Editing a nanobody against a Sphingobacteriaceae protein

The target is a carboxypeptidase regulatory-like domain-containing protein from Sphingobacteriaceae.

Target sequence: MIGIGAVLHEEISDYYIIPEIPFLLEERIEENIRHTELELLVTDSETGRAISNAMISLDSINRTAVCDDHGKVIIKEVITGDLILDVIVWGYKASSTEVFLSAWDRNTRHIKMIRNC

Starting nanobody, numbered sequentially along the chain: QVQLVESGGGLVQAGGSLRLSCAVSGRTFSNYLMGWFRQAPGKEREFVATIRGSDGSTLYADSVKGRFTISRDTAKNMVFLQMNSLKIEDTALYYCAVTMDLGGTLELYEEFILYWGQGTQVTVSS

Backbone model:
């Protein structure tokens, strides 16, 4: 089979295809349930200083988190794909950022917050 | 991108009614607080009402309790403010707003608003 199952009809070769179908299904299932980690660093956009206690929401997957004393947080077992990341903390304008999380890469993001005033 | 667009404002006589609508596009919000603020000329913007998307619970400013009703149509991604028994003091620019639902309070803090609409004018005449 060349060209990839676009046009070729493999009716007679059903017996030769069966061993591979379960394998492809397993890979598809694994891709559909893949999870990753998201590491965030939240800083003041003017000074570059870390912002502790920033509150994080990933509303589409109903997850929330809070940054540590170093402005960091690791959010584990996050589904891969497109997400919107919302960040609020006293003294700063609320931030909303689109992020894409990949199962194959490290997912780190640096959020720079703009002060109120 | 996310946009909040208010409509339904206008000129109305005291004692009358108006219904404001806020259409939200670009994003579906499921666990957020949504609501209304207003700003009269020469005054600070003030809270009017909030609704929790998850359970429909509401909070109203004392000045509007019993006269205003906030509601949401999740399927249409819309928020509404029914304003009855309007007073001259209700004259203001009305803003739709959305923020995170952190699970505790229904209070909307202006500092934490993620998105604002551009506002719709309500003018109440005697």
């Amino acid at each position: 089979m060349i060209g990839i199952g676009a046009v070729l009809h493999e009716e007679i070769s059903d017996y030769y295809i069966i061993p591979e179908i379960p394998f492809l299904l397993e890979e598809r299932i694994e891709e559909n349930i893949r999870h990753t980690e998201l590491e965030l660093l939240v800083t003041d956009s003017e000074t570059g200083r870390a912002i502790s206690n920033a509150m994080i929401s990933l509303d589409s997957i109903n997850r929330t988190a809070v940054c540590d004393d170093h402005g960091k947080v690791i959010i584990k077992e996050v589904i891969t794909g497109d997400l919107i990341l919302d960040v609020i903390v006293w003294g700063y304008k609320a931030s909303s950022t689109e992020v894409f999380l990949s199962a194959w890469d490290r997912n780190t993001r640096h959020i720079k917050m703009i002060r109120n005033c | 991108q996310v946009q909040l667009v208010e409509s339904g404002g206008g000129l109305v006589q005291a004692g009358g009614s108006l219904r404001l609508s806020c259409a939200v596009s670009g994003r579906t919000f499921s666990n957020y607080l949504m609501g209304w603020f207003r700003q009269a000329p020469g005054k600070e913007r003030e809270f009017v009402a909030t609704i929790r998307g998850s359970d429909g619970s509401t909070l109203y400013a004392d000045s509007v309790k019993g006269r205003f009703t906030i509601s949401r149509d999740t399927a249409k991604n819309m928020v509404f403010l029914q304003m009855n028994s309007l007073k001259i003091e209700d004259t203001a620019l009305y803003y739709c707003a959305v923020t995170m639902d952190l699970g505790g309070t229904l209070e909307l803090y202006e500092e934490f608003i993620l998105y604002w609409g551009q506002g719709t004018q309500v003018t109440v005449s005697s």

Every structure and every effect on binding described here is computed rather than measured.

Does changing the binder's Leu114 to Glu cost any binding, given that this CDR3 leucine rests against the target's Asp86 and Ala94? Yes, a large loss is predicted. The mutant has no reliable modelled position on the target, so its contacts cannot be read. A likely reason is that glutamate replaces a nonpolar contact with a negative charge beside an aspartate. The starting design remains the parent, the design on which the next edit is made.

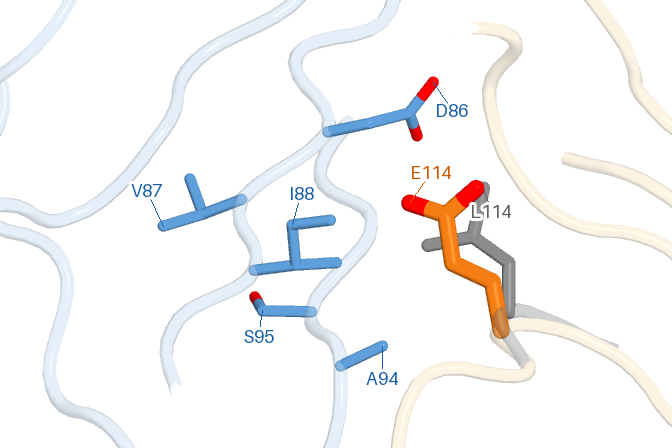
Leu114 to Glu, laid onto the parent's pose, with the old side chain in gray, the new one in orange and target residues including Asp86 and Ala94 in blue. Here and below, any dashes link polar atoms that lie close in one sampled model; only those that persist from model to model count as bonds in the text.

How does Phe112 to Tyr change affinity, where the binder's CDR3 ring lies against the target's Met55, Ile88, Val89 and Trp90? It is predicted to lower it sharply, and the parent stays. No convincing complex emerges. Tyrosine adds only a hydroxyl, but this hydrophobic patch may offer that group neither room nor a hydrogen-bond partner.

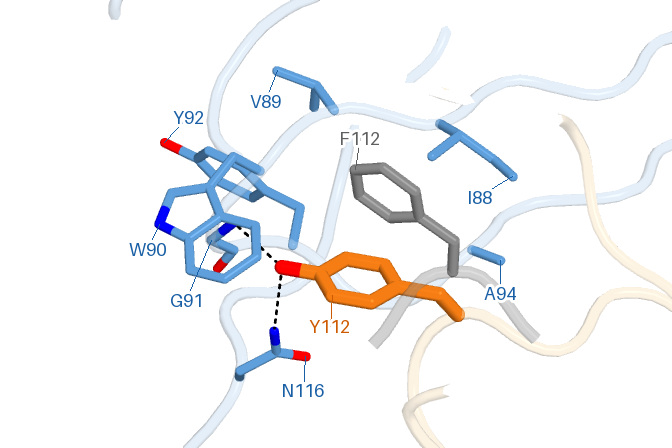
Phe112 to Tyr, with the target's Ile88, Val89 and Trp90.

Can I order Tyr32 to Lys with Leu114 to Met without worrying about binding? The binder's Tyr32, in CDR1, touches the target's Asp59 and hydrogen-bonds to its Asp86, while Leu114 meets the target's Asp86 and Ala94. No, binding is expected to drop steeply, so neither edit is kept. The mutant cannot be placed with confidence. Lysine might seem a natural partner for two aspartates, but a flexible charged chain may be a poor substitute for a flat ring. The methionine could also be responsible.

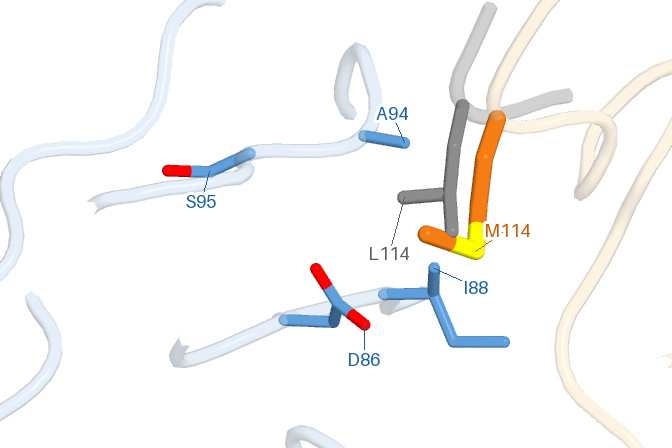
Leu114 to Met, with the target's Asp86, Ile88 and Ala94.

Does Met100 to Leu favour binding or disfavour it, when this CDR3 methionine lies across the target's strand residues Ser57, Asp86, Val87 and Ile88? It strongly disfavours it in the prediction, and methionine stays. The model finds no dependable binding arrangement. Both residues are hydrophobic, so shape probably matters: the shorter, branched leucine may not follow the surface as a slender, flexible methionine can.

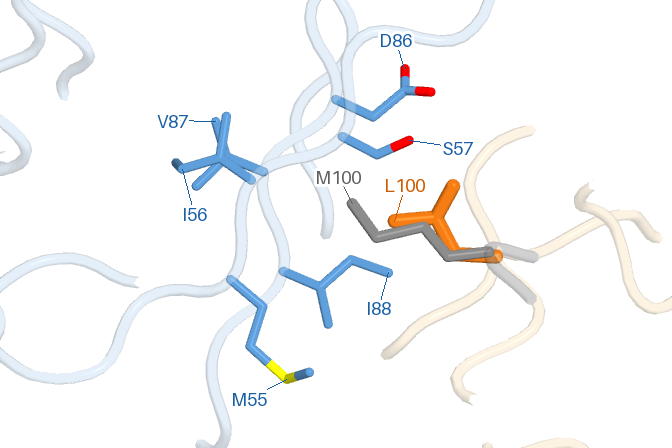
Met100 to Leu, with the target's Ser57, Asp86, Val87 and Ile88.

What is the effect of Tyr32 to Glu, which replaces the binder's ring against the target's Asp59 and Asp86 and the hydrogen bond to the latter? Very unfavourable: predicted binding suffers greatly, and the parent is unchanged. There is no trustworthy complex to inspect, but an acid placed between two acids would probably be repelled, on top of losing the ring's packing.

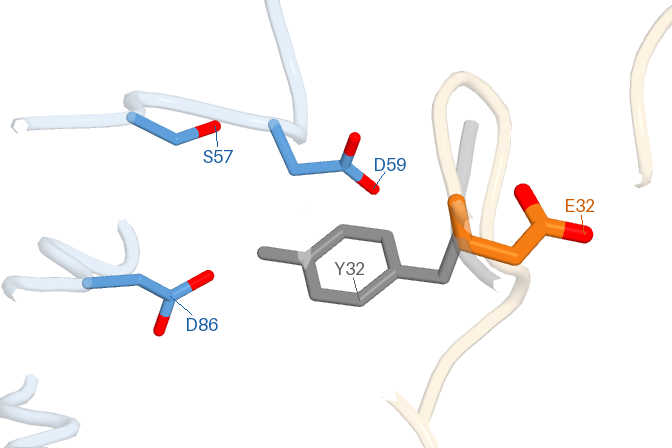
Tyr32 to Glu, with the target's Ser57, Asp59 and Asp86.

Is Leu114 to Pro harmful or helpful, at the binder position that touches the target's Asp86 and Ala94? Very harmful, by the prediction, so leucine is retained. How the mutant would sit is unresolved. Proline is uncharged, so repulsion cannot explain every loss here. Like glutamate, it gives up leucine's nonpolar shape, and it may also distort the loop's backbone.

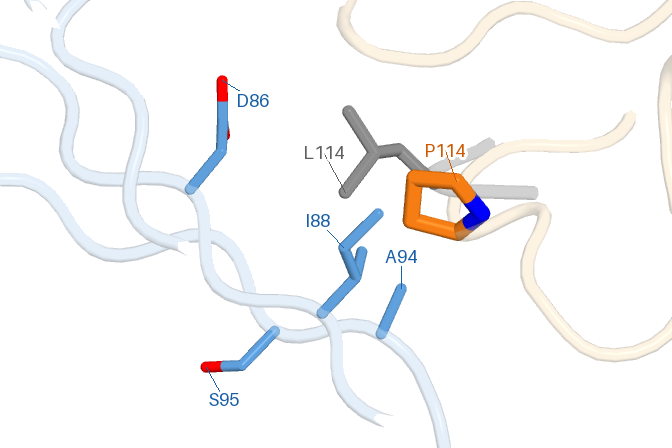
Leu114 to Pro, laid onto the parent's pose, with the target's Asp86, Ile88 and Ala94.

Does Phe112 to Leu cost anything, given the binder ring's contacts with the target's Met55, Ile88, Val89 and Trp90? No, it gains predicted binding, and this mutant becomes the parent. Leu112 still meets the target's Ile88, Val89 and Trp90, though not Met55. The binder's Met100 picks up the target's Met55 and Ile56, while the binder's Leu114 loses touch with Ala94. A smaller hydrophobic residue may let the loop settle more comfortably, which would also fit the poor result with the larger, more polar tyrosine.

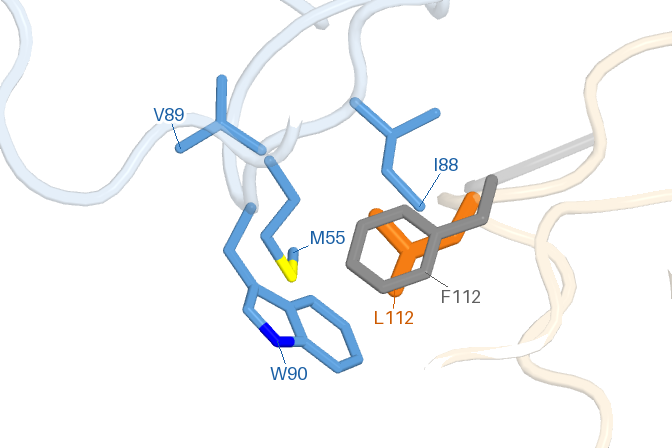
Phe112 to Leu, with the target's Met55, Ile88, Val89 and Trp90.

How do Thr99 to Gly and Leu114 to Phe together change affinity? In the binder's CDR3, Thr99 only grazes the target's Ile88, and Leu114 leans on the target's Asp86. The pair is predicted to lower affinity greatly and is dropped. No clear bound arrangement is found. Glycine may loosen the loop, or phenylalanine may be too bulky, and this mutant cannot separate the two.

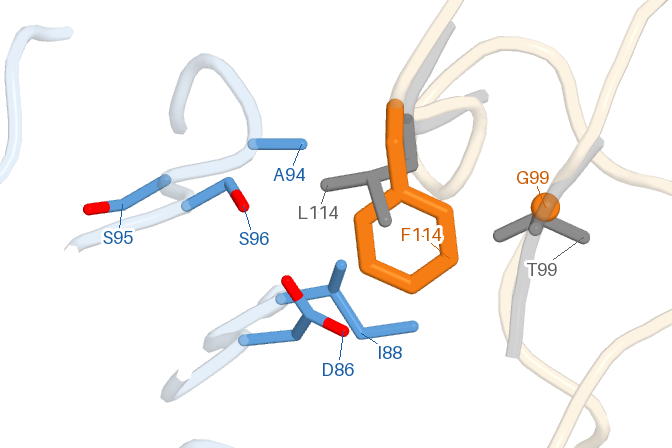
Leu114 to Phe and Thr99 to Gly, laid onto the parent's pose, with the target's Asp86, Ile88 and Ala94.

Can I safely order Thr105 to Asn, at a CDR3 position with no lasting contact with the target? Yes, binding is expected to hold about steady. Asparagine makes no lasting contact either, so this exchange of small polar residues probably matters little to the interface. With no clear gain, the parent keeps threonine.

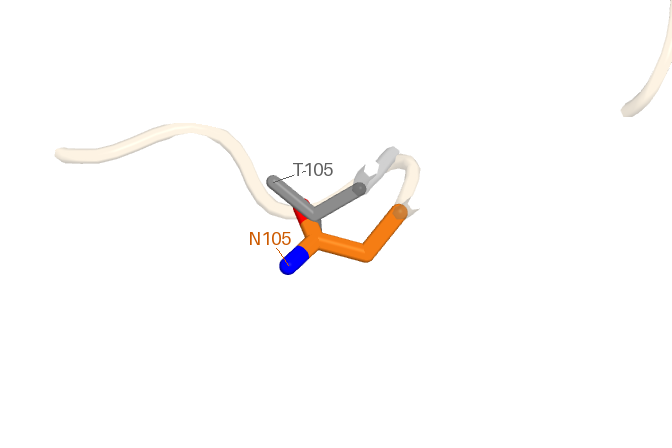
Thr105 to Asn, with no target residue near enough to be drawn.

Does Leu102 to Pro with Leu112 to Thr favour binding or disfavour it? The binder's Leu102 touches the target's Met55, and its Leu112 covers the target's Ile88, Val89 and Trp90. The pair heavily disfavours modelled binding and is not carried forward. The mutant's placement is uncertain. Threonine is shorter and more polar than leucine and plausibly covers the hydrophobic patch poorly, although this mutant alone cannot assign the loss to either edit.

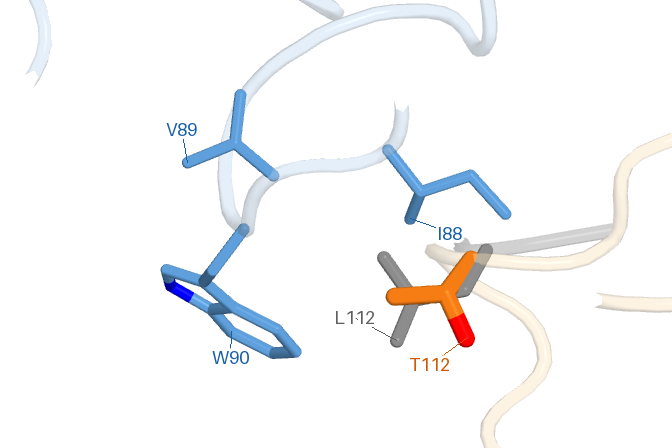
Leu112 to Thr, with the target's Ile88, Val89 and Trp90.

How would you characterise Glu107 to Pro with Glu111 to Asp? Both are in the binder's CDR3, where Glu107 has no consistent target contact and Glu111 lies against the target's Trp90. Favourable: computed binding improves, and both edits join Leu112 in the parent. Pro107 likewise has no consistent contact, and Asp111 still lies against Trp90, so the contacts do not explain the gain. Proline might steady the loop, or losing a negative charge might help near an acidic target, but neither edit can be credited alone.

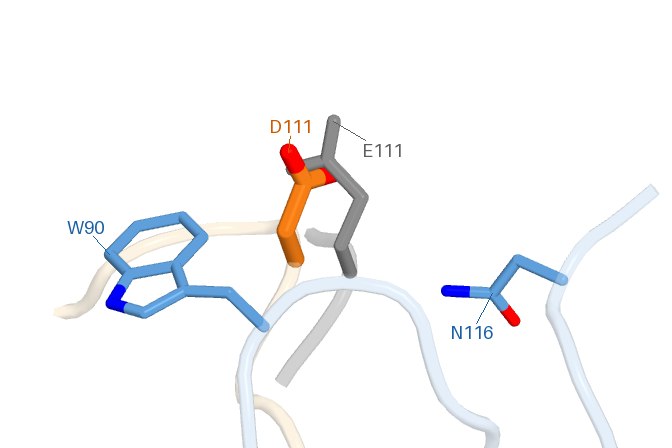
Glu111 to Asp, with the target's Trp90 and Asn116.

Is Gly53 to Leu with Leu102 to Pro harmful or helpful? The binder's Gly53, in CDR2, has no regular contact with the target, and in this parent Leu102 touches the target's Met55 and Ile88. Helpful, the prediction says, and the mutant becomes the parent. Leu53 gains no regular contact, Pro102 keeps only Met55, and the binder's Asn31 adds a hydrogen bond to the target's Asp59. The benefit may come indirectly through loop shape, from either edit or both. Since proline at 102 is tolerated here, threonine at 112 becomes the likelier cause of the earlier loss, though the backgrounds differ.

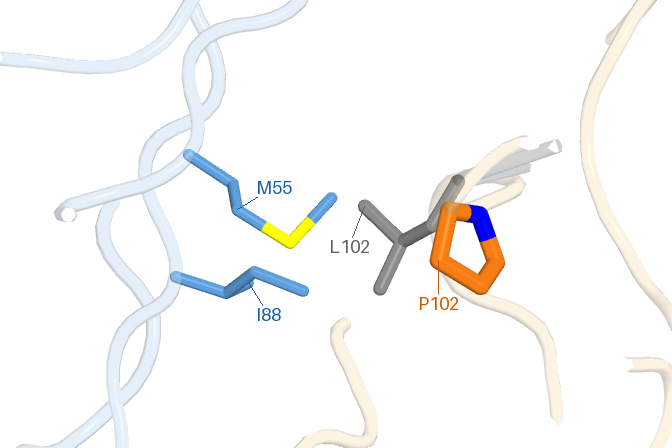
Leu102 to Pro, with the target's Met55 and Ile88.

Does Asn31 to Asp with Leu114 to Val cost any binding? The binder's Asn31, in CDR1, hydrogen-bonds to the target's Asp59 and Asn62, and Leu114 touches the target's Asp86. Yes, much of the predicted binding is lost, and the parent stands. The model settles on no reliable complex. Aspartate would replace a hydrogen-bond donor with a negative charge beside Asp59, and valine has less reach than leucine. Either could account for the result.

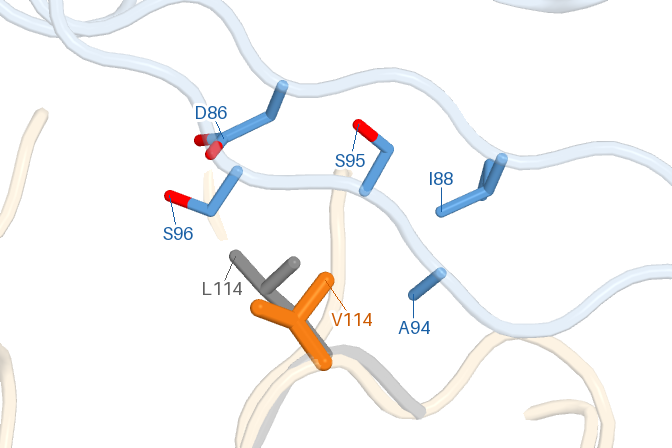
Leu114 to Val, laid onto the parent's pose, with the target's Asp86, Ile88 and Ala94.

How does affinity change with Tyr32 to His and Tyr115 to Asp? The binder's Tyr32 now hydrogen-bonds to the target's Ser57 and Asp86 and touches its Asp59, while Tyr115, in CDR3, hydrogen-bonds to the target's Ser96. Computed affinity falls a long way, so both tyrosines stay. The new contacts cannot be determined. Histidine may be too short to reproduce tyrosine's bonds, while aspartate may miss Ser96 and adds negative charge near an acidic surface. Their shares of the loss are unknown.

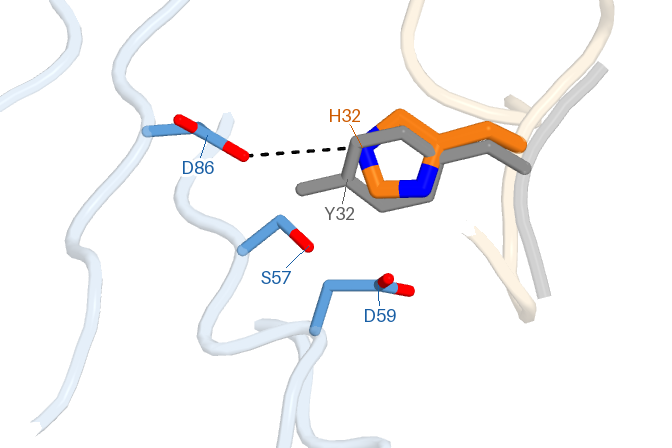
Tyr32 to His, with the target's Ser57, Asp59 and Asp86.

Can I order Tyr32 to Asn without risking binding, when the binder's tyrosine sits against the target's Ser57, Asp59 and Asp86? No, a large drop is predicted, and the parent is kept. Asn32 makes no stable contact with the target. The binder's neighbouring Ser30 and Asn31 also lose their hydrogen bonds to the target's Asp59, which forms a salt bridge with the binder's Arg27 instead. Asparagine is neutral, so the result suggests that tyrosine's size and reach matter, both for its own contacts and for holding CDR1 in place.

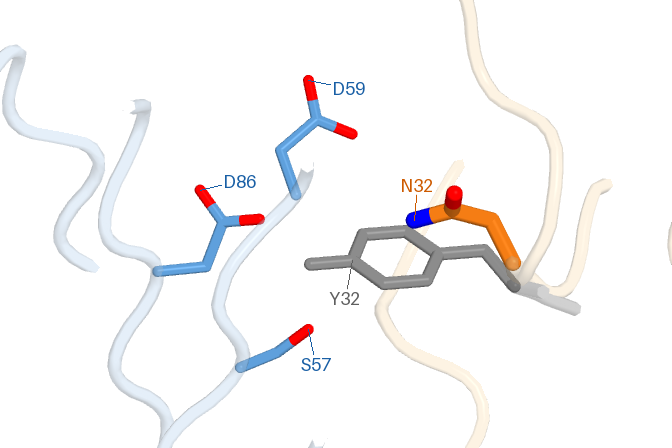
Tyr32 to Asn, with the target's Ser57, Asp59 and Asp86.

Does Leu114 to Asp with Tyr115 to Phe favour binding or disfavour it? The binder's leucine rests on the target's Asp86, and its tyrosine hydrogen-bonds to the target's Ser96. The pair strongly disfavours predicted binding and is set aside. The bound arrangement is too uncertain to interpret. Aspartate probably meets the same repulsion proposed for glutamate at 114, and phenylalanine has no hydroxyl to offer Ser96, but the two effects are not separated.

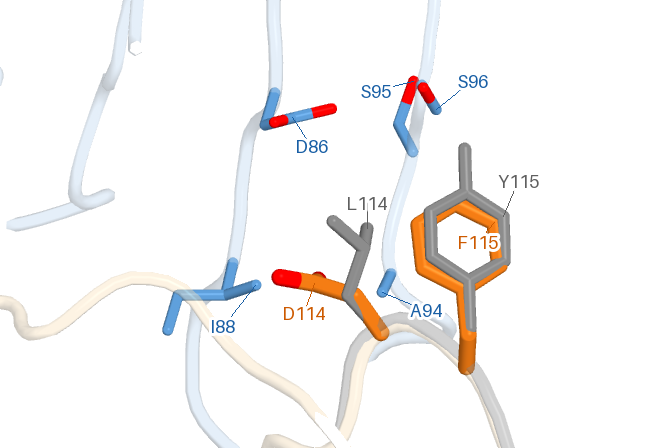
Leu114 to Asp and Tyr115 to Phe, laid onto the parent's pose, with the target's Asp86, Ala94 and Ser96.

Which design comes out best overall? It is the one carrying Gly53 to Leu, Leu102 to Pro, Glu107 to Pro, Glu111 to Asp and Phe112 to Leu. Its predicted binding is far better than that of the starting design, and its interface is modelled with confidence.

Final nanobody: QVQLVESGGGLVQAGGSLRLSCAVSGRTFSNYLMGWFRQAPGKEREFVATIRLSDGSTLYADSVKGRFTISRDTAKNMVFLQMNSLKIEDTALYYCAVTMDPGGTLPLYEDLILYWGQGTQVTVSS

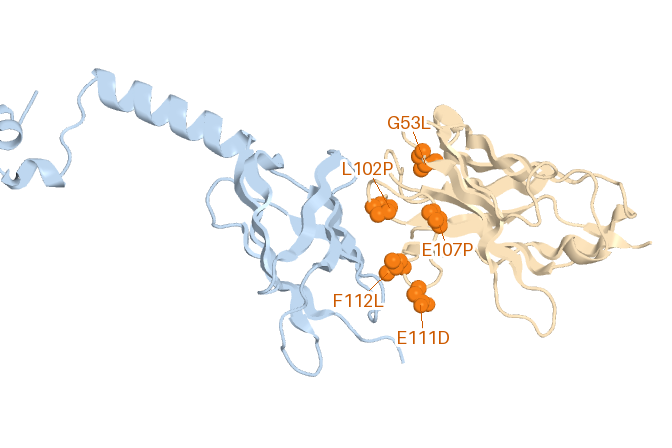
The whole final complex, with the target in pale blue, the binder in pale orange and the side chains that differ from the start as orange spheres.

What does this target want from a binder? Around its acidic Asp59 and Asp86, the predictions favour hydrogen-bond donors and a well-placed positive charge in CDR1. The binder's Arg27 forms a salt bridge with Asp86, its Ser30 and Asn31 bond to Asp59, and its Tyr32 bonds to the target's Ser57 and Asp86. Tyrosine at 32 has the firmest support, since both single replacements fare much worse.

Over the target's hydrophobic Met55, Ile88, Val89 and Trp90, the predictions favour nonpolar CDR3 side chains of a particular shape: flexible methionine at 100, and leucine in preference to either ring tried at 112. The binder's Pro102 touches Met55, and its Tyr109 and Asp111 lie against Trp90. Nearby, the binder's Leu114 and Tyr115 are best retained, although the tyrosine is only ever edited in pairs.

The predictions argue against acidic residues facing the target's aspartates, polar side chains at binder position 112, and shorter ones at 32. Even a conservative edit such as Met100 to Leu can be very costly. Apart from leucine at 112, the modelled gains come from paired edits that leave the central contact residues in place and may work by adjusting the loops around them.